The target was the sulfur carrier protein ThiS.

Target sequence: MRLMVNGEEKTLQDVRTVADLLAQFDLPPQRVAVELNQNLVRRANFEQQALSEGDQLEIVTFVGGG

Starting nanobody sequence: QVQLQESGGGLVQAGGSLRLSCTTSGFTSSKKEISWFRQAPGEEREFVGAIITMIDYTDYADSVKGRFTISRDNAKNTFYLQMNSLKTEDTAVYYCAKLKFGVTNPNDPSSYYWGQGTQVTVSS

Computed backbone of the complex, before any changes:
């Protein structure tokens, strides 16, 4: 599956949902914010939000002590 | 390629105010978040604060809470650090930084793209 992530094309295997994508990059869900095609994906929906070929994601990792 | 440039540093008396700017260019993600760090001579770089604009999130180190504010302009290519009630302890080189994608350790300096830094000197 080819996705645009933070403006770069990524070719990924075995990715079905936002949660799958985060796991492949070892990104803890509690430390990221995600937009899918310019729409915010709430953390509660990461496991249910399906991805499609050519989807555009903006993923931002929280910095600092939280 | 991601590029960051700080500006607005200078000499200011304690109790005064100063506004730093961070101009970003490169990938589209550069418009969604920035982090500010500072480094005094002989010290490690210290987290100052961060903003994530897509979720209206800000975070600040305890040492600057209530005195410093991070914001972004409407053009989405410049971030600001407004510093109020400055203390001599705030004297440092200030950096804006952007975390590299796919990195999980925000405490590692190699995890960031860094600006060149701008000197802030607070005199008593």
């Amino acid at each position: 599956m080819r996705l645009m992530v933070n403006g770069e094309e990524k070719t990924l295997q075995d990715v079905r949902t936002v949660a799958d994508l985060l796991a492949q990059f070892d990104l803890p869900p509690q430390r990221v914010a995600v937009e899918l095609n310019q729409n915010l994906v709430r953390r509660a929906n990461f496991e249910q939000q399906a991805l499609s070929e050519g989807d555009q994601l903006e993923i931002v990792t929280f910095v600092g002590g939280g | 390629q991601v590029q960051l440039q700080e500006s607005g540093g200078g000499l200011v008396q304690a109790g005064g105010s100063l506004r730093l700017s961070c101009t970003t260019s490169g990938f589209t993600s550069s418009k969604k978040e920035i982090s500010w760090f500072r480094q005094a001579p002989g010290e490690e770089r210290e987290f100052v604060g961060a903003i994530i604009t897509m979720i209206d999130y800000t975070d600040y180190a305890d040492s600057v809470k209530g005195r410093f504010t991070i914001s972004r302009d409407n053009a989405k290519n410049t971030f600001y650090l407004q510093m109020n009630s400055l203390k001599t302890e705030d004297t440092a080189v200030y950096y804006c930084a952007k975390l590299k994608f796919g990195v999980t350790n925000p405490n590692d300096p190699s995890s960031y793209y860094w600006g060149q830094g701008t000197q802030v000197t607070v005199s008593s």

All structures and binding effects described here were predicted by computation, and none was measured.

In the first round, Thr28Gly in the binder's CDR1 gave a predicted gain and became the running best. Threonine had only grazed target Asn6 and Gly7, whereas glycine formed a backbone-to-backbone hydrogen bond with Asn6. Binder Phe27 also reached target Gly7, and binder Ser30 and Lys31 gained hydrogen bonds to target Glu58. Glycine's flexibility may have let the loop settle closer.

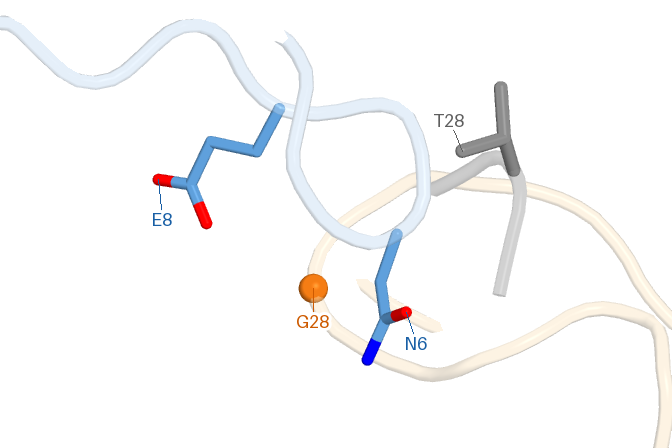
Thr28Gly near target Asn6 and Glu8, with the old side chain gray (overlaid on the new pose), the new residue orange and target residues blue. Only one of the repeated predictions is pictured each time, with dashes for its possible hydrogen bonds; the discussion ignores those that don't recur across predictions.

Asp59Ser + Leu99Gln + Pro106Tyr brought a predicted gain, and all three changes were carried forward. In CDR2, Ser59 hydrogen-bonded to the backbone of target Gly65, which aspartate had only brushed. In CDR3, Gln99 gave up leucine's contact with target Val63 but bonded to the backbone of target Thr61, while Tyr106 lay against both, where proline had made little contact. Binder Tyr57 also met target Phe62. Polar side chains plausibly suited this exposed backbone, though no change could be credited alone.

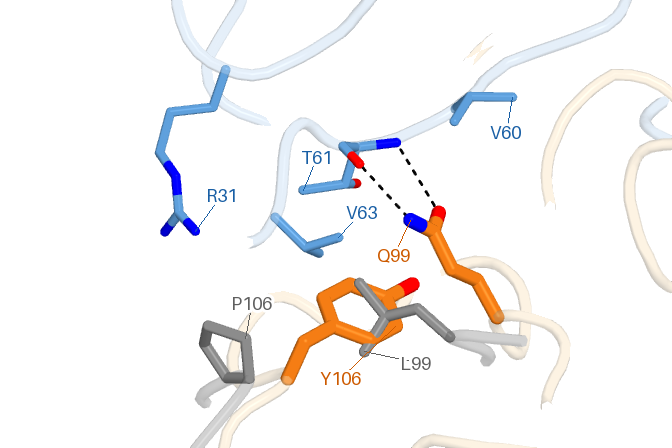
Leu99Gln + Pro106Tyr near target Arg31, Thr61 and Val63.

Phe27Gln + Gln99Val produced a large predicted loss. Binder position 27 still touched target Gly7, but Val99, lacking a polar side chain, exchanged the bond to target Thr61 for packing against target Val63. Binder Tyr57 also lost its hold on target Phe62 and Val63. The missing hydrogen bonds offered a likely explanation.

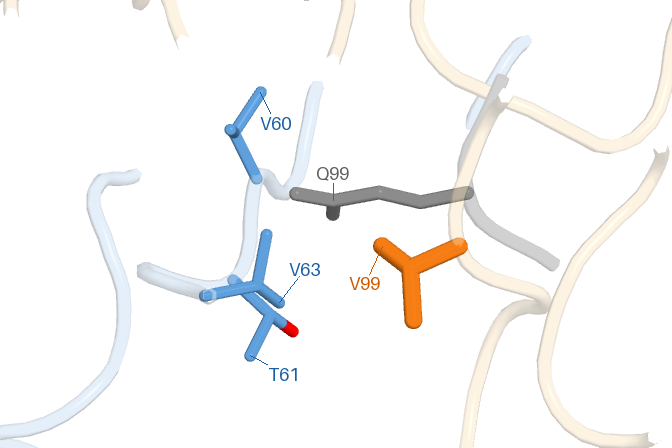
Gln99Val beside target Val60, Thr61 and Val63.

Lys31Asn + Met54Leu + Phe101Ser led to a large predicted loss. Binder Phe101 had nestled among target Val5, Lys10, Phe25, Leu27 and Ile59, and serine replaced this largely hydrophobic packing with a hydrogen bond to the Val5 backbone. Binder Leu54 covered less surface than methionine, and binder Asn31 lost the backbone bond to target Glu58. Vacating the hydrophobic patch was probably costly, but that change was not isolated.

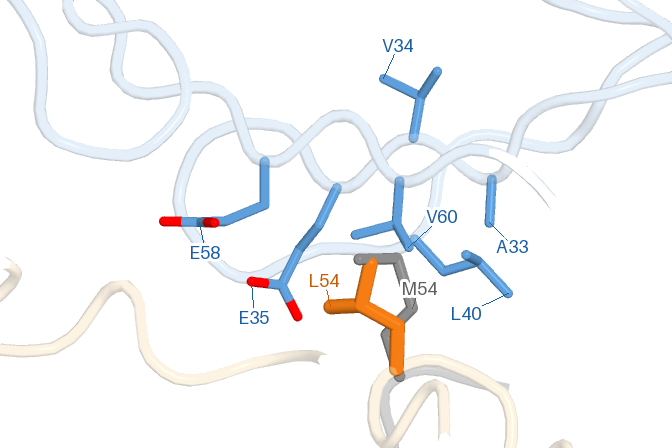
Met54Leu with target Ala33, Glu35, Leu40, Glu58 and Val60.

For Gly28Asn + Lys32Asn + Ile52Ser, the predicted loss was large. The nanobody could no longer be placed reliably on ThiS, so its new contacts were unknown. The changes removed the charge that had formed a salt bridge with target Glu35, the isoleucine resting on target Val60 and Phe62, and the glycine bonded to target Asn6. Any of these could have contributed.

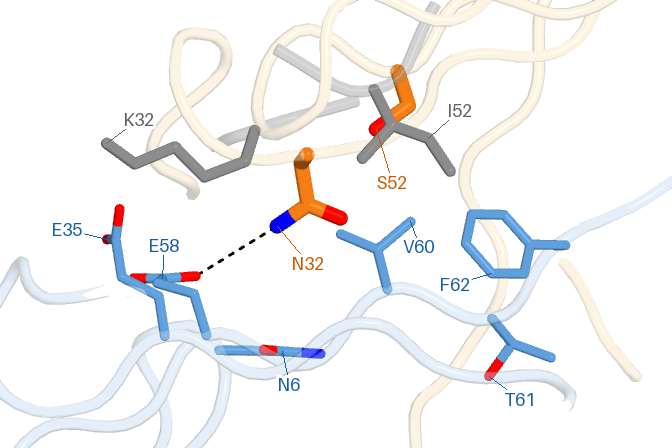
Lys32Asn + Ile52Ser with target Glu35, Glu58, Val60 and Phe62.

Gly28His + Ser30Glu + Ile55Arg resulted in a predicted loss. Binder Ser30 had touched target Asn6 and bonded to target Glu58, but glutamate held no stable contact, perhaps because the two acids repelled each other. Binder His28 and Ser29 bonded to that target glutamate instead. Binder Arg55 kept isoleucine's contacts with target Leu40 and Phe62 and added target Ala33, but brought a charge to a nonpolar surface.

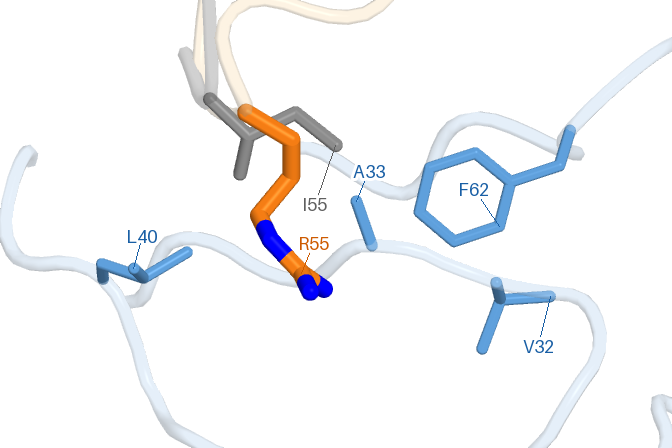
Ile55Arg near target Ala33, Leu40 and Phe62.

The next round tried Met54Leu alone and returned a predicted loss. This CDR2 methionine had stretched across target Ala33, Val34, Glu35, Leu40, Glu58 and Val60, of which leucine reached only Ala33 and Glu35. As both side chains are hydrophobic, shape probably mattered, with the longer, unbranched one better able to span the target's strands.

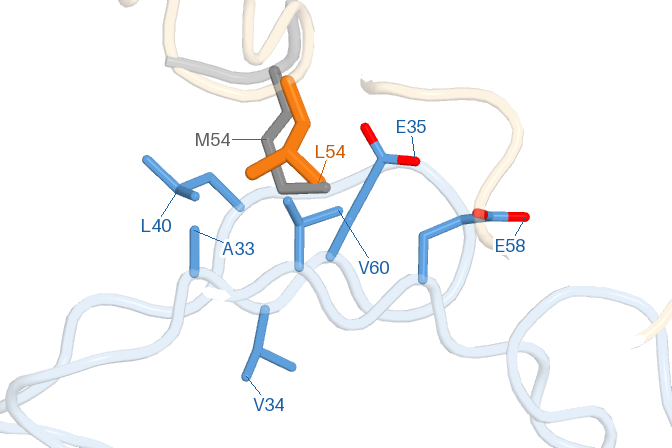
Met54Leu among target Ala33, Val34, Glu35, Leu40, Glu58 and Val60.

Lys31Ala, also a single change, gave a predicted loss. The backbone hydrogen bond from this position to target Glu58 disappeared, as did the bonds from binder Ser30 to target Glu58 and binder Gly28 to target Asn6. Since alanine has the same backbone, the lysine side chain may have helped indirectly by positioning CDR1.

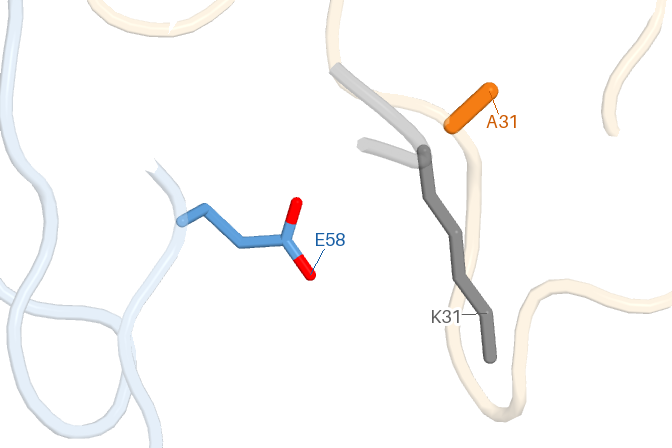
Lys31Ala beside target Glu58.

With Ser30Thr + Tyr106His came a predicted loss. Binder Thr30 still bonded to target Glu58 but left target Asn6, and neighbouring CDR1 contacts fell away. Binder His106 retained target Val63 but not Thr61. Either an extra methyl group in CDR1 or a smaller ring in CDR3 could have been responsible.

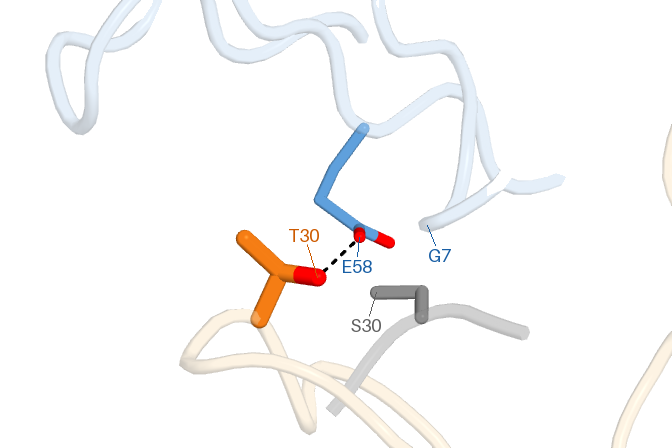
Ser30Thr near target Gly7 and Glu58, with the old binder overlaid on the new pose.

Ser30Gly + Tyr57Gln + Thr104Val incurred a large predicted loss. Each position gave up a hydrogen bond, to target Glu58, Val63 and Arg31 respectively. Binder Gln57 also scarcely reached target Phe62, against which tyrosine had packed. The damage may therefore have been spread over all three binding loops.

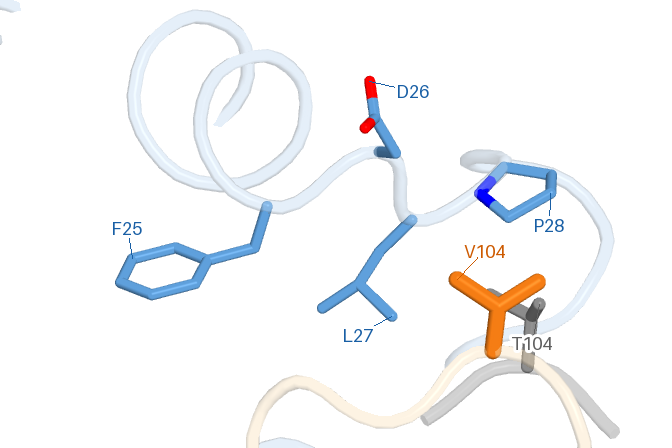
Thr104Val near target Phe25, Asp26, Leu27 and Pro28.

Ser29Leu + Glu33Asp + Met54Leu ended in a large predicted loss. Binder Leu29 lost serine's backbone bond with target Asn6, while binder Asp33 still met target Val60. Binder Leu54 again reached only target Ala33 and Glu35. Because Met54Leu alone had cost less, at least one of its companions probably added to the loss.

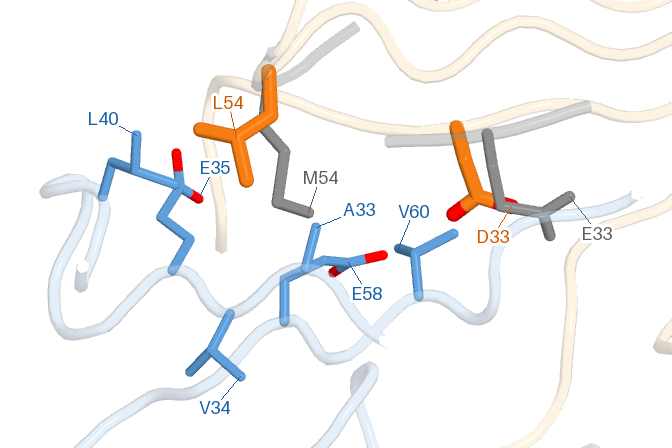
Glu33Asp + Met54Leu with target Ala33, Glu35, Glu58 and Val60.

Ser29Tyr + Ile55Val yielded a predicted gain and became the running best. Binder Tyr29 preserved the backbone bond with target Asn6, and the smaller binder Val55 still lay against target Leu40 and Phe62. Binder Phe27 left target Gly7, and binder Gly28 and Lys31 lost their backbone bonds, so those interactions appeared dispensable here. The contacts did not explain the gain.

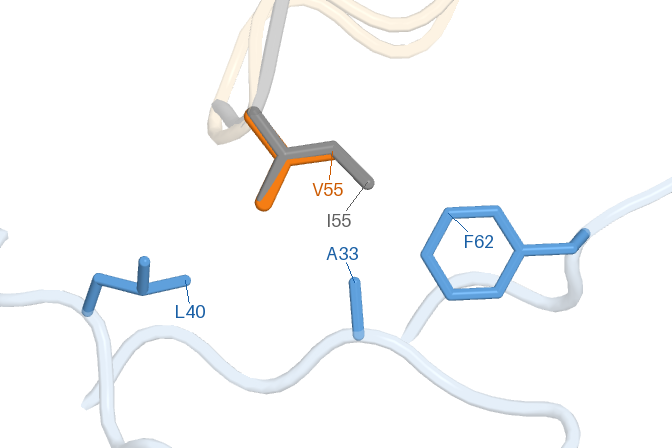
Ile55Val beside target Ala33, Leu40 and Phe62.

Ser30Leu by itself caused a large predicted loss. Leucine could not reproduce serine's hydrogen bond to target Glu58 and no longer touched target Asn6. Binder Tyr29 and Ser59 also lost their bonds to target Asn6 and Gly65, respectively. A small hydroxyl-bearing side chain seemed to suit this polar site, and bulk there may have shifted the wider interface.

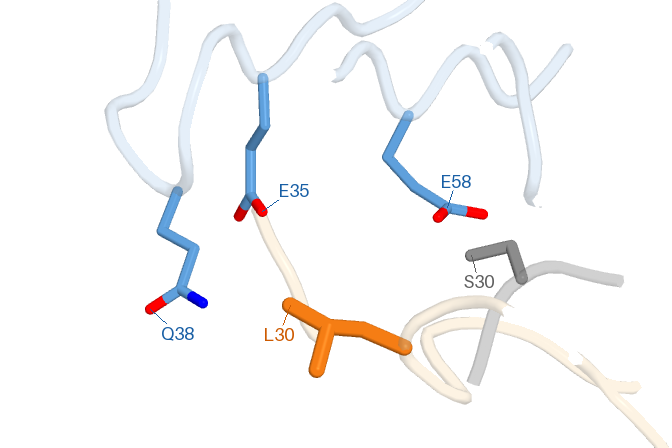
Ser30Leu near target Glu35, Gln38 and Glu58, with the old binder overlaid on the new pose.

Ile52Asn + Tyr106Pro registered a large predicted loss. Binder Asn52 kept target Val60 but lost Phe62, and the restored proline kept target Val63 but lost Thr61. Both changes thinned the packing along the same mostly nonpolar stretch, which probably accounted for the result.

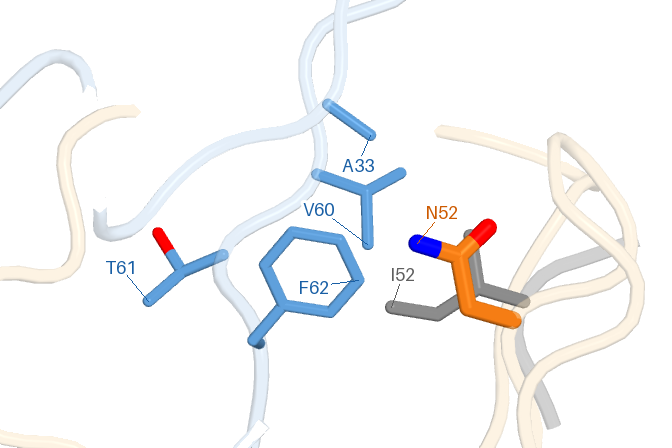
Ile52Asn near target Val60, Thr61 and Phe62.

The outcome of Lys32Arg + Ser59Tyr was a large predicted loss. Although still positive, binder Arg32 formed no salt bridge with target Glu35, suggesting that geometry mattered as well as charge. Binder Tyr59 bonded to the backbone of target Val63 instead of Gly65, possibly displacing binder Tyr57, whose bond there vanished. Binder Tyr29 and Ser30 lost their hydrogen bonds too.

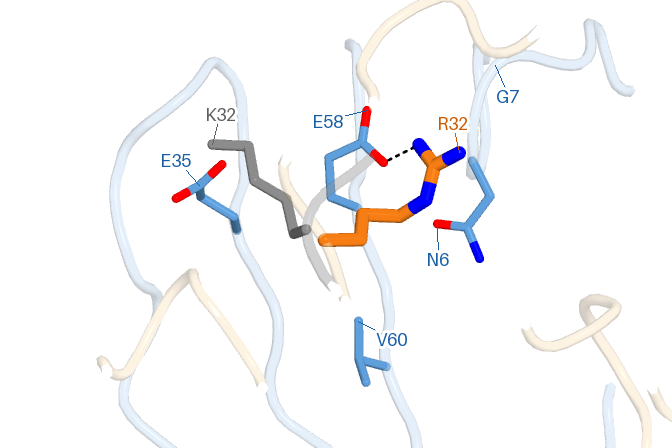
Lys32Arg with target Asn6, Glu35 and Glu58.

Gly28Tyr + Tyr57Ile + Tyr106Phe gave a large predicted loss. Binder Tyr28 rested on target Glu8, which glycine had hardly touched, and binder Phe106 kept tyrosine's contacts with target Thr61 and Val63. Binder Ile57 still met target Phe62 but lost the bond to Val63, and the bonds to target Gly65 and Arg31 also broke. Retained packing apparently could not offset the disturbed hydrogen bonding.

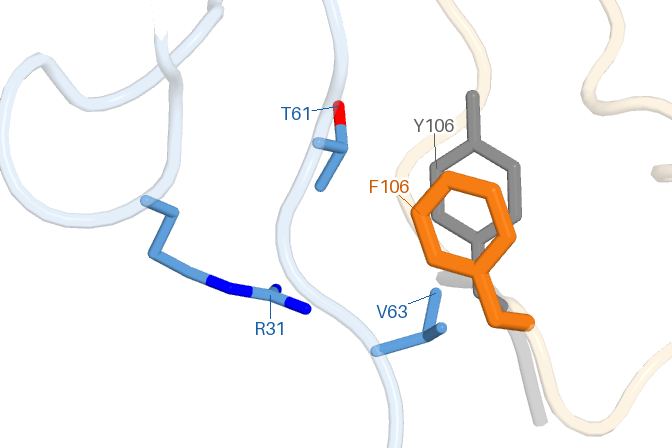
Tyr106Phe beside target Arg31, Thr61 and Val63.

The best design overall carried Thr28Gly + Ser29Tyr + Ile55Val + Asp59Ser + Leu99Gln + Pro106Tyr. It showed a large predicted gain over the starting nanobody, with a confidently modelled interface.

Final sequence: QVQLQESGGGLVQAGGSLRLSCTTSGFGYSKKEISWFRQAPGEEREFVGAIITMVDYTSYADSVKGRFTISRDNAKNTFYLQMNSLKTEDTAVYYCAKQKFGVTNYNDPSSYYWGQGTQVTVSS

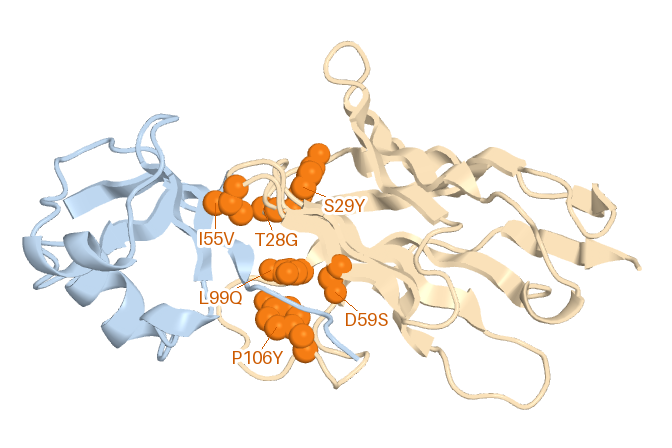
The final complex, with ThiS pale blue, the nanobody pale orange and side chains differing from the start as orange spheres.

Taken together, the predictions favored a binder that covered the nonpolar surface of ThiS and hydrogen-bonded to its C-terminal backbone. In the binder, this meant a long, flexible Met54 across the target strands, hydrophobic Ile52 and Val55 around target Phe62, an aromatic Phe101 among target Val5, Phe25, Leu27 and Ile59, and Tyr106 over target Thr61 and Val63. Polar groups on binder Gln99, Tyr57 and Ser59 engaged the target backbone at Thr61, Val63 and Gly65. The target's acidic Glu58 and Glu35 were best met by the binder's small Ser30 and positive Lys32.

The clearest changes to avoid, each a predicted loss on its own, were Ser30Leu, Met54Leu and Lys31Ala. Evidence from combined changes was less certain, but it argued against an acid at binder position 30, small polar residues at 52 or 101, replacing Lys32 even with arginine, and removing the hydrogen-bonding groups at 57 or 99.